Scientist: The target is the HTH-type transcriptional regulator RipA from Actinomycetes: MRGRGYFGRERRGHDQHRAEEAEDRPTVVRSFQARGALLRALCAILQADPGDRRTLAELGRHVGASGRTLSRLFRSDLGMTFPQWRTQLRLHHALILLTGRTPVTAVAHRCGWSSTSAFIEVFRRTFGHTPGSHPAG

The starting minibinder is: QSGMSLEELIEIIRRFLRNMGEQFKKFIENNDDEEFVAILEEQFYTWAKELQKAIKKLKKRMKK

Predicted structure:
Amino acid sequence: MRGRGYFGRERRGHDQHRAEEAEDRPTVVRSFQARGALLRALCAILQADPGDRRTLAELGRHVGASGRTLSRLFRSDLGMTFPQWRTQLRLHHALILLTGRTPVTAVAHRCGWSSTSAFIEVFRRTFGHTPGSHPAG
Amino acid sequence: QSGMSLEELIEIIRRFLRNMGEQFKKFIENNDDEEFVAILEEQFYTWAKELQKAIKKLKKRMKK
Repeated sequence: MRGRGYFGRERRGHDQHRAEEAEDRPTVVRSFQARGALLRALCAILQADPGDRRTLAELGRHVGASGRTLSRLFRSDLGMTFPQWRTQLRLHHALILLTGRTPVTAVAHRCGWSSTSAFIEVFRRTFGHTPGSHPAG
Repeated sequence: QSGMSLEELIEIIRRFLRNMGEQFKKFIENNDDEEFVAILEEQFYTWAKELQKAIKKLKKRMKK
């Protein structure tokens, strides 16, 4: 289980459930390739820095897409929310760090969780175990 | 206090890999955009290789 089906309350959060951007007209044919390029760019950013905490709107400005476009990509095209996707990526990197004996507090911080407690809770809900003791015992 | 053993961490990683693969299969079944699926497949393959490498590291550390 990689998280909840929620959008979060990002600063840009209310722009997506409102009126759409009607002036984004040149996306019909190119949105197919733009979706793949957008996904690849986002994955590259977050894989290079798992601790990146930018909102979807901020990441959108960086990759040249609105937060609404990116939110639709995740929900409609990937079948998961951005927070769910981000949690999967963060958990992936956390598992790698745990194999290397990285302390749990450092794992949480490096992977972008706001607190060690938040990381532990997500890990426990996902796996049924806390990461509390390193696999040294 | 007794924490997660190396065997338990390996099992957690294997379960994560399995769940990731099942999610990808579901996505393929529900999406007919071949270029988009190929990009997503590349991403999942990369993640899977990294996790498999982590399992190998853990197995090398198991001395018992």

Colleague: All structures and outcomes here are computed predictions, untested by experiment.

Scientist: The first mutant combines Ser5Tyr and Ala54Ser. Binder Ser5 has no steady contact, while Ala54 rests against target Thr99. Does the pair reduce the binder's hold?

Colleague: Yes, the predicted hold is greatly reduced. No reliable pose emerges, so contacts cannot show which mutation is responsible.

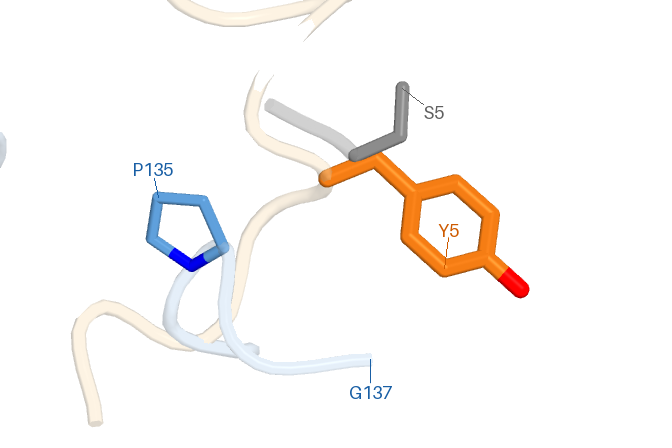
Ser5Tyr near target Pro135 and Gly137, with the old side chain gray, the new one orange and target residues blue. Throughout, dashed lines are the polar contacts of just the one model drawn; the text follows the consensus of the predictions, so the two can differ.

Scientist: Binder Met4, in the opening loop, touches target Pro131. Does Met4Ser weaken the interaction?

Colleague: Yes, the modelled interaction weakens sharply, and the binder's placement becomes uncertain. Small, polar serine probably cannot replace methionine's hydrophobic contact.

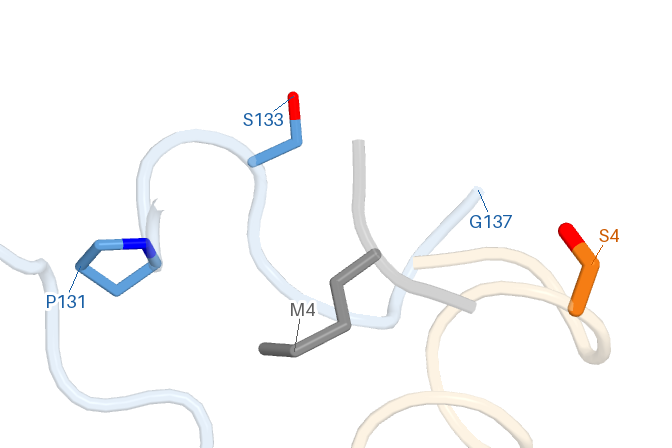
Met4Ser with target Pro131, Ser133 and Gly137.

Scientist: Ile39, in the binder's second helix, meets target Gly36 and Arg40. True or false: Ile39Arg strengthens binding.

Colleague: False; predicted binding gets much weaker. The new arginine lies against target Arg40, where the like charges probably repel. Binder Asp33 also loses its salt bridge to target Arg35.

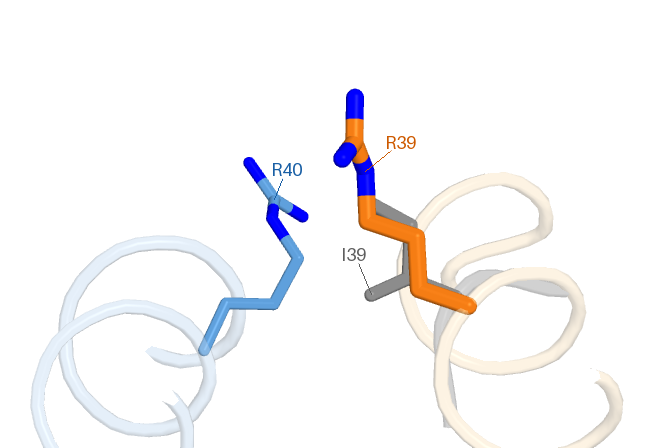
Ile39Arg with target Arg40.

Scientist: In the binder's first helix, Leu9 contacts target Leu98 and Thr99, and Ile13 contacts target Leu95. If the incumbent acquires Leu9Gln and Ile13Leu, which way does binding move?

Colleague: Far downward, by prediction, with no dependable pose. Polar glutamine may suit this hydrophobic patch poorly, though either mutation could contribute.

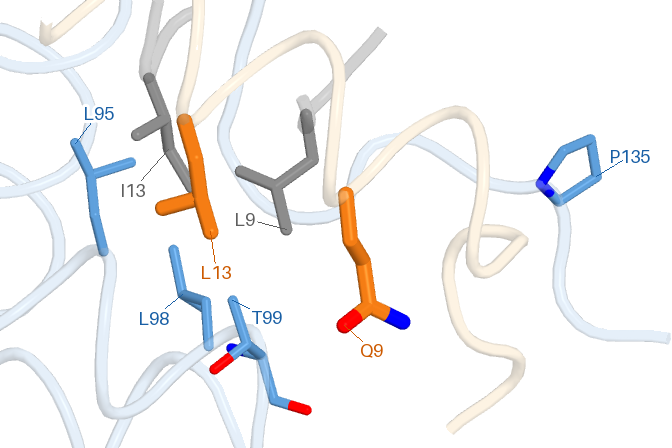
Leu9Gln and Ile13Leu with target Leu95, Leu98 and Thr99.

Scientist: Binder Leu51, in the second helix, sits against target His92 and Leu95. Would Leu51Phe disrupt binding?

Colleague: Yes, binding is expected to suffer. The ring keeps both partners and adds target Ile96, but the binder shifts, losing contacts with target Leu98 and Arg35. The site may not accommodate the extra bulk.

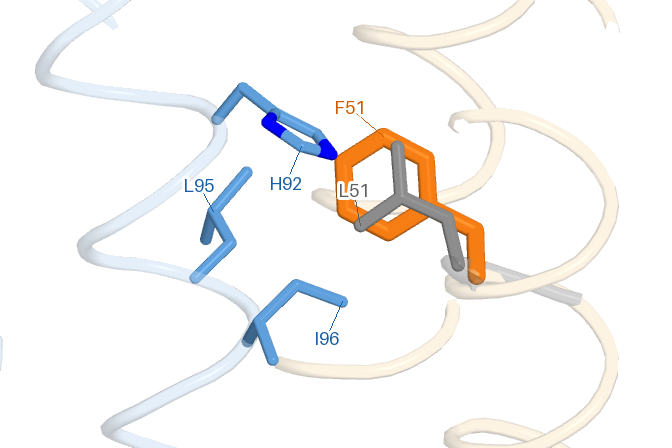
Leu51Phe with target His92, Leu95 and Ile96.

Scientist: Binder Met20 lacks a steady partner, while Glu50 hydrogen-bonds to target His92. Any binding penalty from Met20Phe with Glu50Tyr?

Colleague: Yes, a large predicted penalty. Phe20 reaches target Gln88, but Tyr50 only grazes target His92 and Ile96. Losing glutamate's hydrogen bond may matter, although neither mutation is isolated.

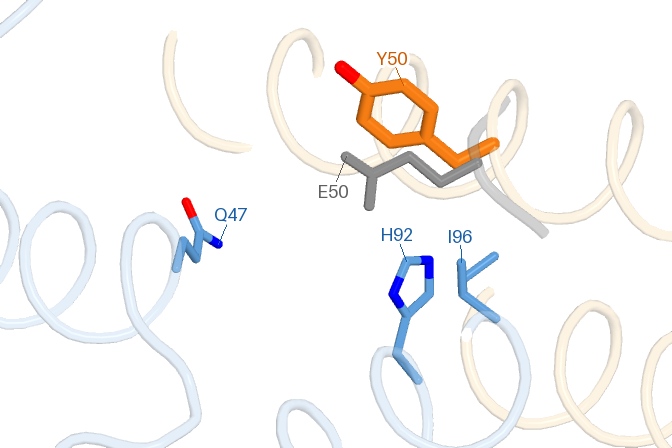
Glu50Tyr with target Gln47, His92 and Ile96.

Scientist: Binder Ile12 nestles against target Phe123, Phe127 and His129. Does Ile12Pro loosen the hold?

Colleague: Yes, the computed hold is reduced. Proline loses target Phe123, the pose moves, and binder Arg15 loses its hydrogen bond to the backbone of target Phe127. Lacking an amide hydrogen, proline probably also strains the first helix.

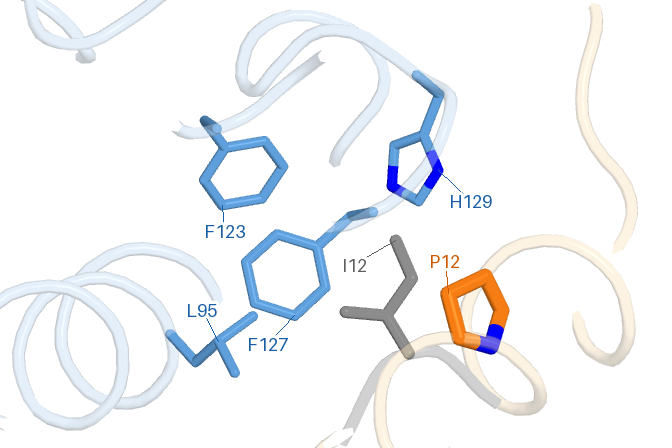
Ile12Pro with target Phe123, Phe127 and His129.

Scientist: Binder Asp33, between the helices, forms a salt bridge with target Arg35, and both it and binder Glu35 touch target Phe32. Do Asp33Phe and Glu35Asn weaken the interaction?

Colleague: Yes, the predicted interaction is far weaker, with no trustworthy pose. Removing two negative charges near target arginines could explain it.

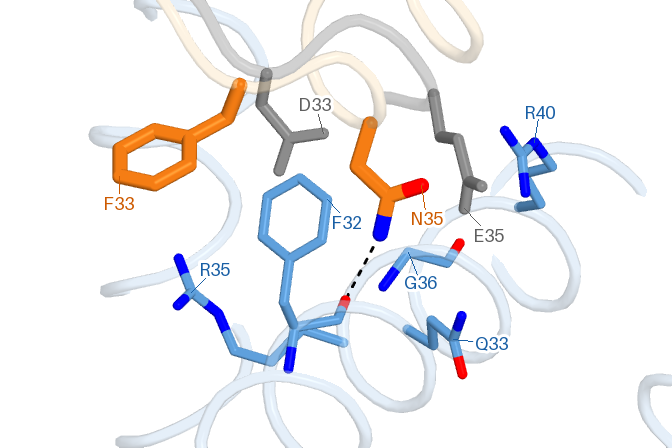
Asp33Phe and Glu35Asn with target Phe32, Arg35 and Arg40.

Scientist: Binder Glu42, in the second helix, makes a salt bridge with target Arg40. True or false: Glu42Arg strengthens binding.

Colleague: False; modelled binding gets much weaker. Arg42 finds no lasting contact, probably because the charge reversal turns attraction into repulsion.

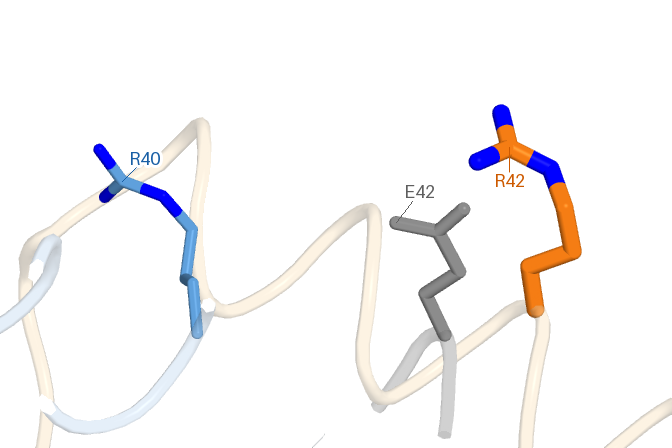
Glu42Arg with target Arg40.

Scientist: Binder Met4 touches target Pro131, and Leu51 touches target His92 and Leu95. Where would Met4Thr with Leu51Tyr send binding?

Colleague: Steeply downward in the prediction, leaving the pose unresolved. As in the single mutants at these positions, a small polar residue at 4 and a bulky ring at 51 may both hurt.

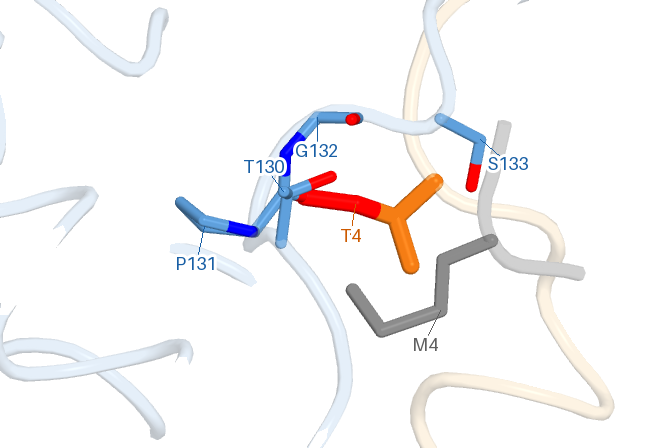
Met4Thr with target Thr130, Pro131 and Ser133.

Scientist: Would Ser5Gly with Leu9Asn disrupt binding? Binder Ser5 has no regular partner, while Leu9 lies against target Leu98 and Thr99.

Colleague: Yes, predicted binding is badly disrupted, and no clear pose appears. A polar residue at 9 is again suspect, though glycine could also loosen the loop.

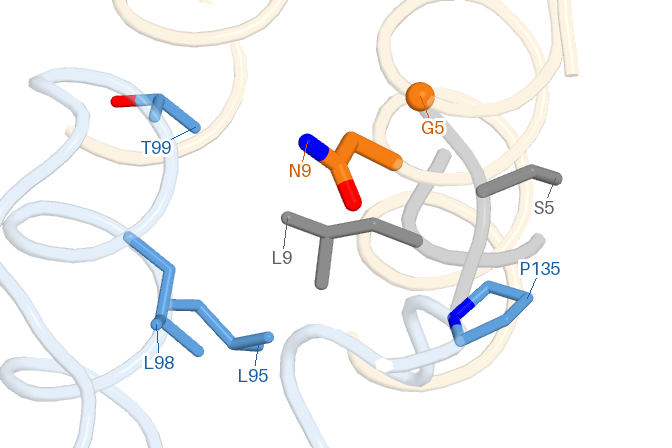
Ser5Gly and Leu9Asn with target Leu95, Leu98 and Thr99.

Scientist: Binder Trp47, midway along the second helix, presses against target Leu89 and His92. Any penalty from Trp47Tyr?

Colleague: None; it's a large predicted bonus, and this mutant replaces the starting design as the incumbent. Tyrosine keeps both partners, while binder Lys57 gains target Thr99 and binder Leu51 loses target Leu95. The smaller ring may seat the helix better, but the contacts hardly explain so large a gain.

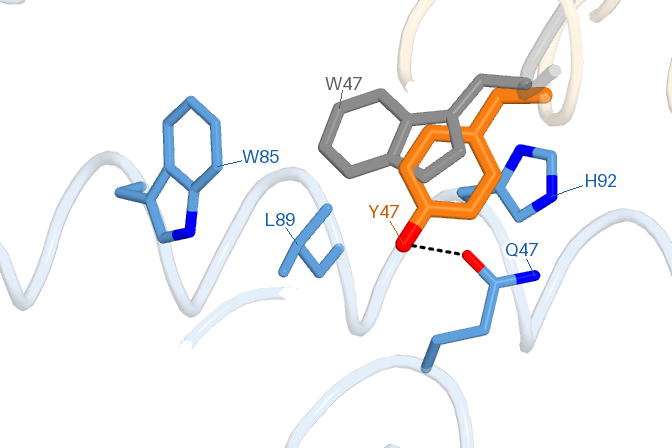
Trp47Tyr with target Gln47, Trp85, Leu89 and His92.

Scientist: Binder Phe36, early in the second helix, contacts target Arg35, Leu39, Leu73, Asp77 and Leu78, and Lys57 meets target Thr99. Do Phe36Gly and Lys57Glu reduce the hold?

Colleague: No, the predicted hold becomes firmer, and both join Tyr47 in the incumbent. Gly36 only brushes target Asp77 and Leu78, and Glu57 scarcely reaches Thr99. The binder repositions, bringing its Met20 onto target Gln88 and its Phe27 onto target Gly79, while its Asp33 loses the salt bridge. Removing the ring may permit a better overall fit, but neither mutation can be credited alone.

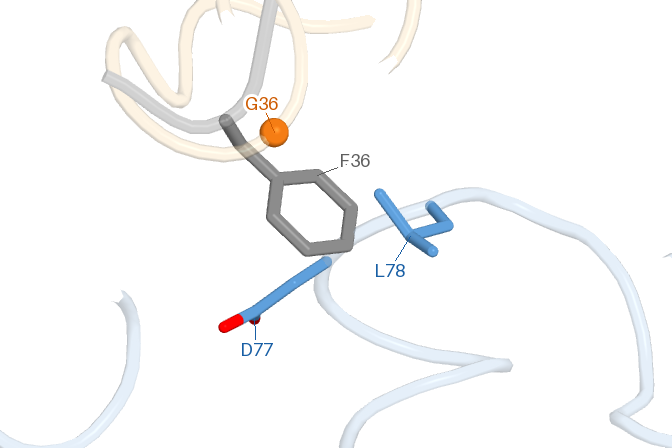
Phe36Gly with target Asp77 and Leu78.

Scientist: Binder Gly3 skims the target loop from Pro131 to Ala136. Does Gly3Glu weaken the interaction?

Colleague: No, the modelled interaction is essentially unaffected, so the incumbent stays. Glutamate only grazes target Ser133 and Pro135, probably too lightly to matter.

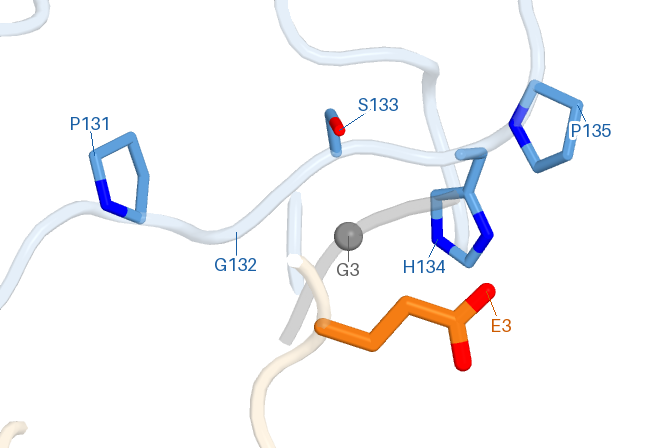
Gly3Glu with target Pro131, Ser133 and Pro135.

Scientist: Binder Ser2 has no steady contact. True or false: Ser2Glu strengthens binding.

Colleague: False; predicted binding is essentially unchanged, and the mutation is not kept. Glutamate brushes target Gly132, Ser133 and His134, and probably stays mostly in solvent.

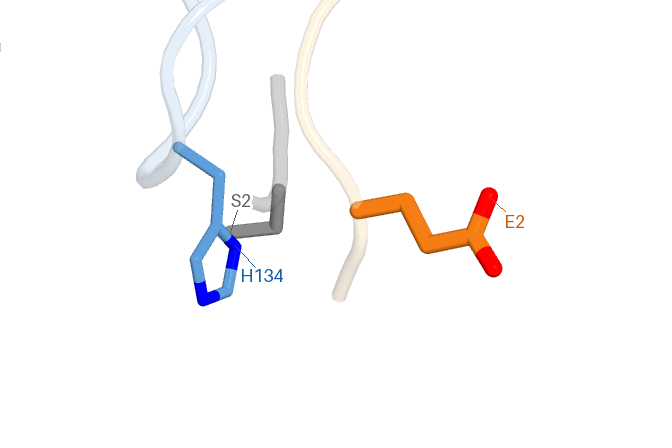
Ser2Glu with target His134.

Scientist: Suppose the incumbent acquires Ser2Glu together with Asn19Met, in the first helix. Neither original residue has a stable partner. Which way does binding move?

Colleague: Probably nowhere; the prediction stays flat and the incumbent stands. Glu2 skims the same loop, and Met19 gains target Thr126, apparently too peripheral a contact to help.

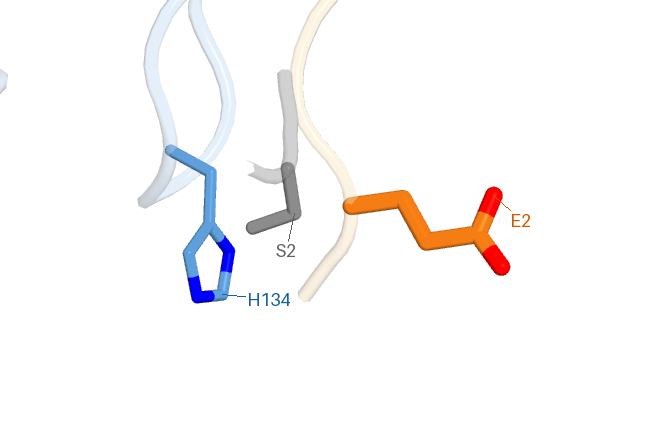
Ser2Glu, in the double mutant, with target His134.

Scientist: Binder Gln1 lightly touches target Arg101. Would Gln1Ser disrupt binding?

Colleague: No, computed binding looks undisturbed, and the incumbent remains. Serine makes no steady contact, suggesting that the chain's tip contributes little.

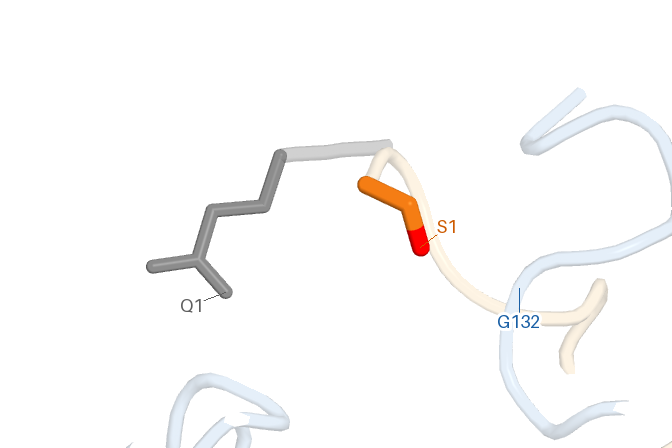
Gln1Ser with target Gly132.

Scientist: Binder Met4 now rests against target Phe123 and Pro131. Any penalty from Met4Leu?

Colleague: None predicted, and no bonus either, so Met4 stays. Leucine keeps both partners and adds target His129. It probably supplies the hydrophobic bulk that serine and threonine lack, though those mutants come from the starting design.

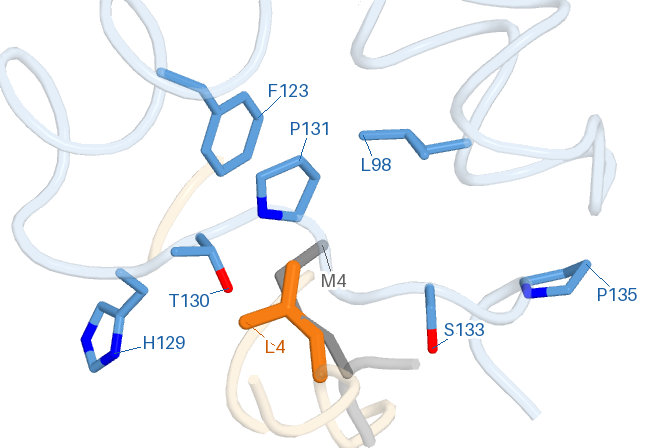
Met4Leu with target Phe123, His129 and Pro131.

Scientist: Which design is best overall?

Colleague: The one carrying Trp47Tyr, Phe36Gly and Lys57Glu, which has a confidently modelled interface and is predicted to bind far better than the start: QSGMSLEELIEIIRRFLRNMGEQFKKFIENNDDEEGVAILEEQFYTYAKELQKAIKELKKRMKK

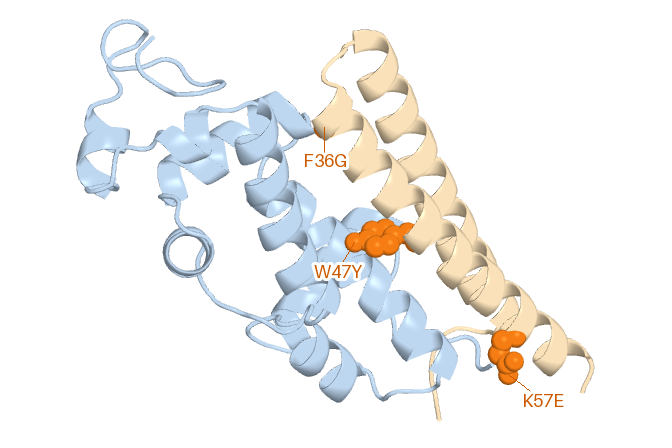
The final complex, with the target pale blue, the binder pale orange, and Phe36Gly, Trp47Tyr and Lys57Glu as orange spheres.

Scientist: What does this target want from a binder?

Colleague: The predictions favor hydrophobic side chains at binder positions 4, 9, 12, 13 and 16, covering target Leu95, Leu98, Phe123, Phe127 and Pro131. Methionine and leucine both serve at 4.

On the binder's second helix, they favor tyrosine over tryptophan at 47 and leucine at 51, both against target His92, which also hydrogen-bonds to binder Glu50. Target Arg40 is best met by binder Ile39 and a negatively charged Glu42. Binder Gly36 and Glu57 are supported only as a pair.

They disfavor positive charge beside target Arg40, proline at binder position 12, aromatic rings at 51, and small polar residues at 4 and probably 9. The mutations tried at binder positions 1 to 3 make little predicted difference.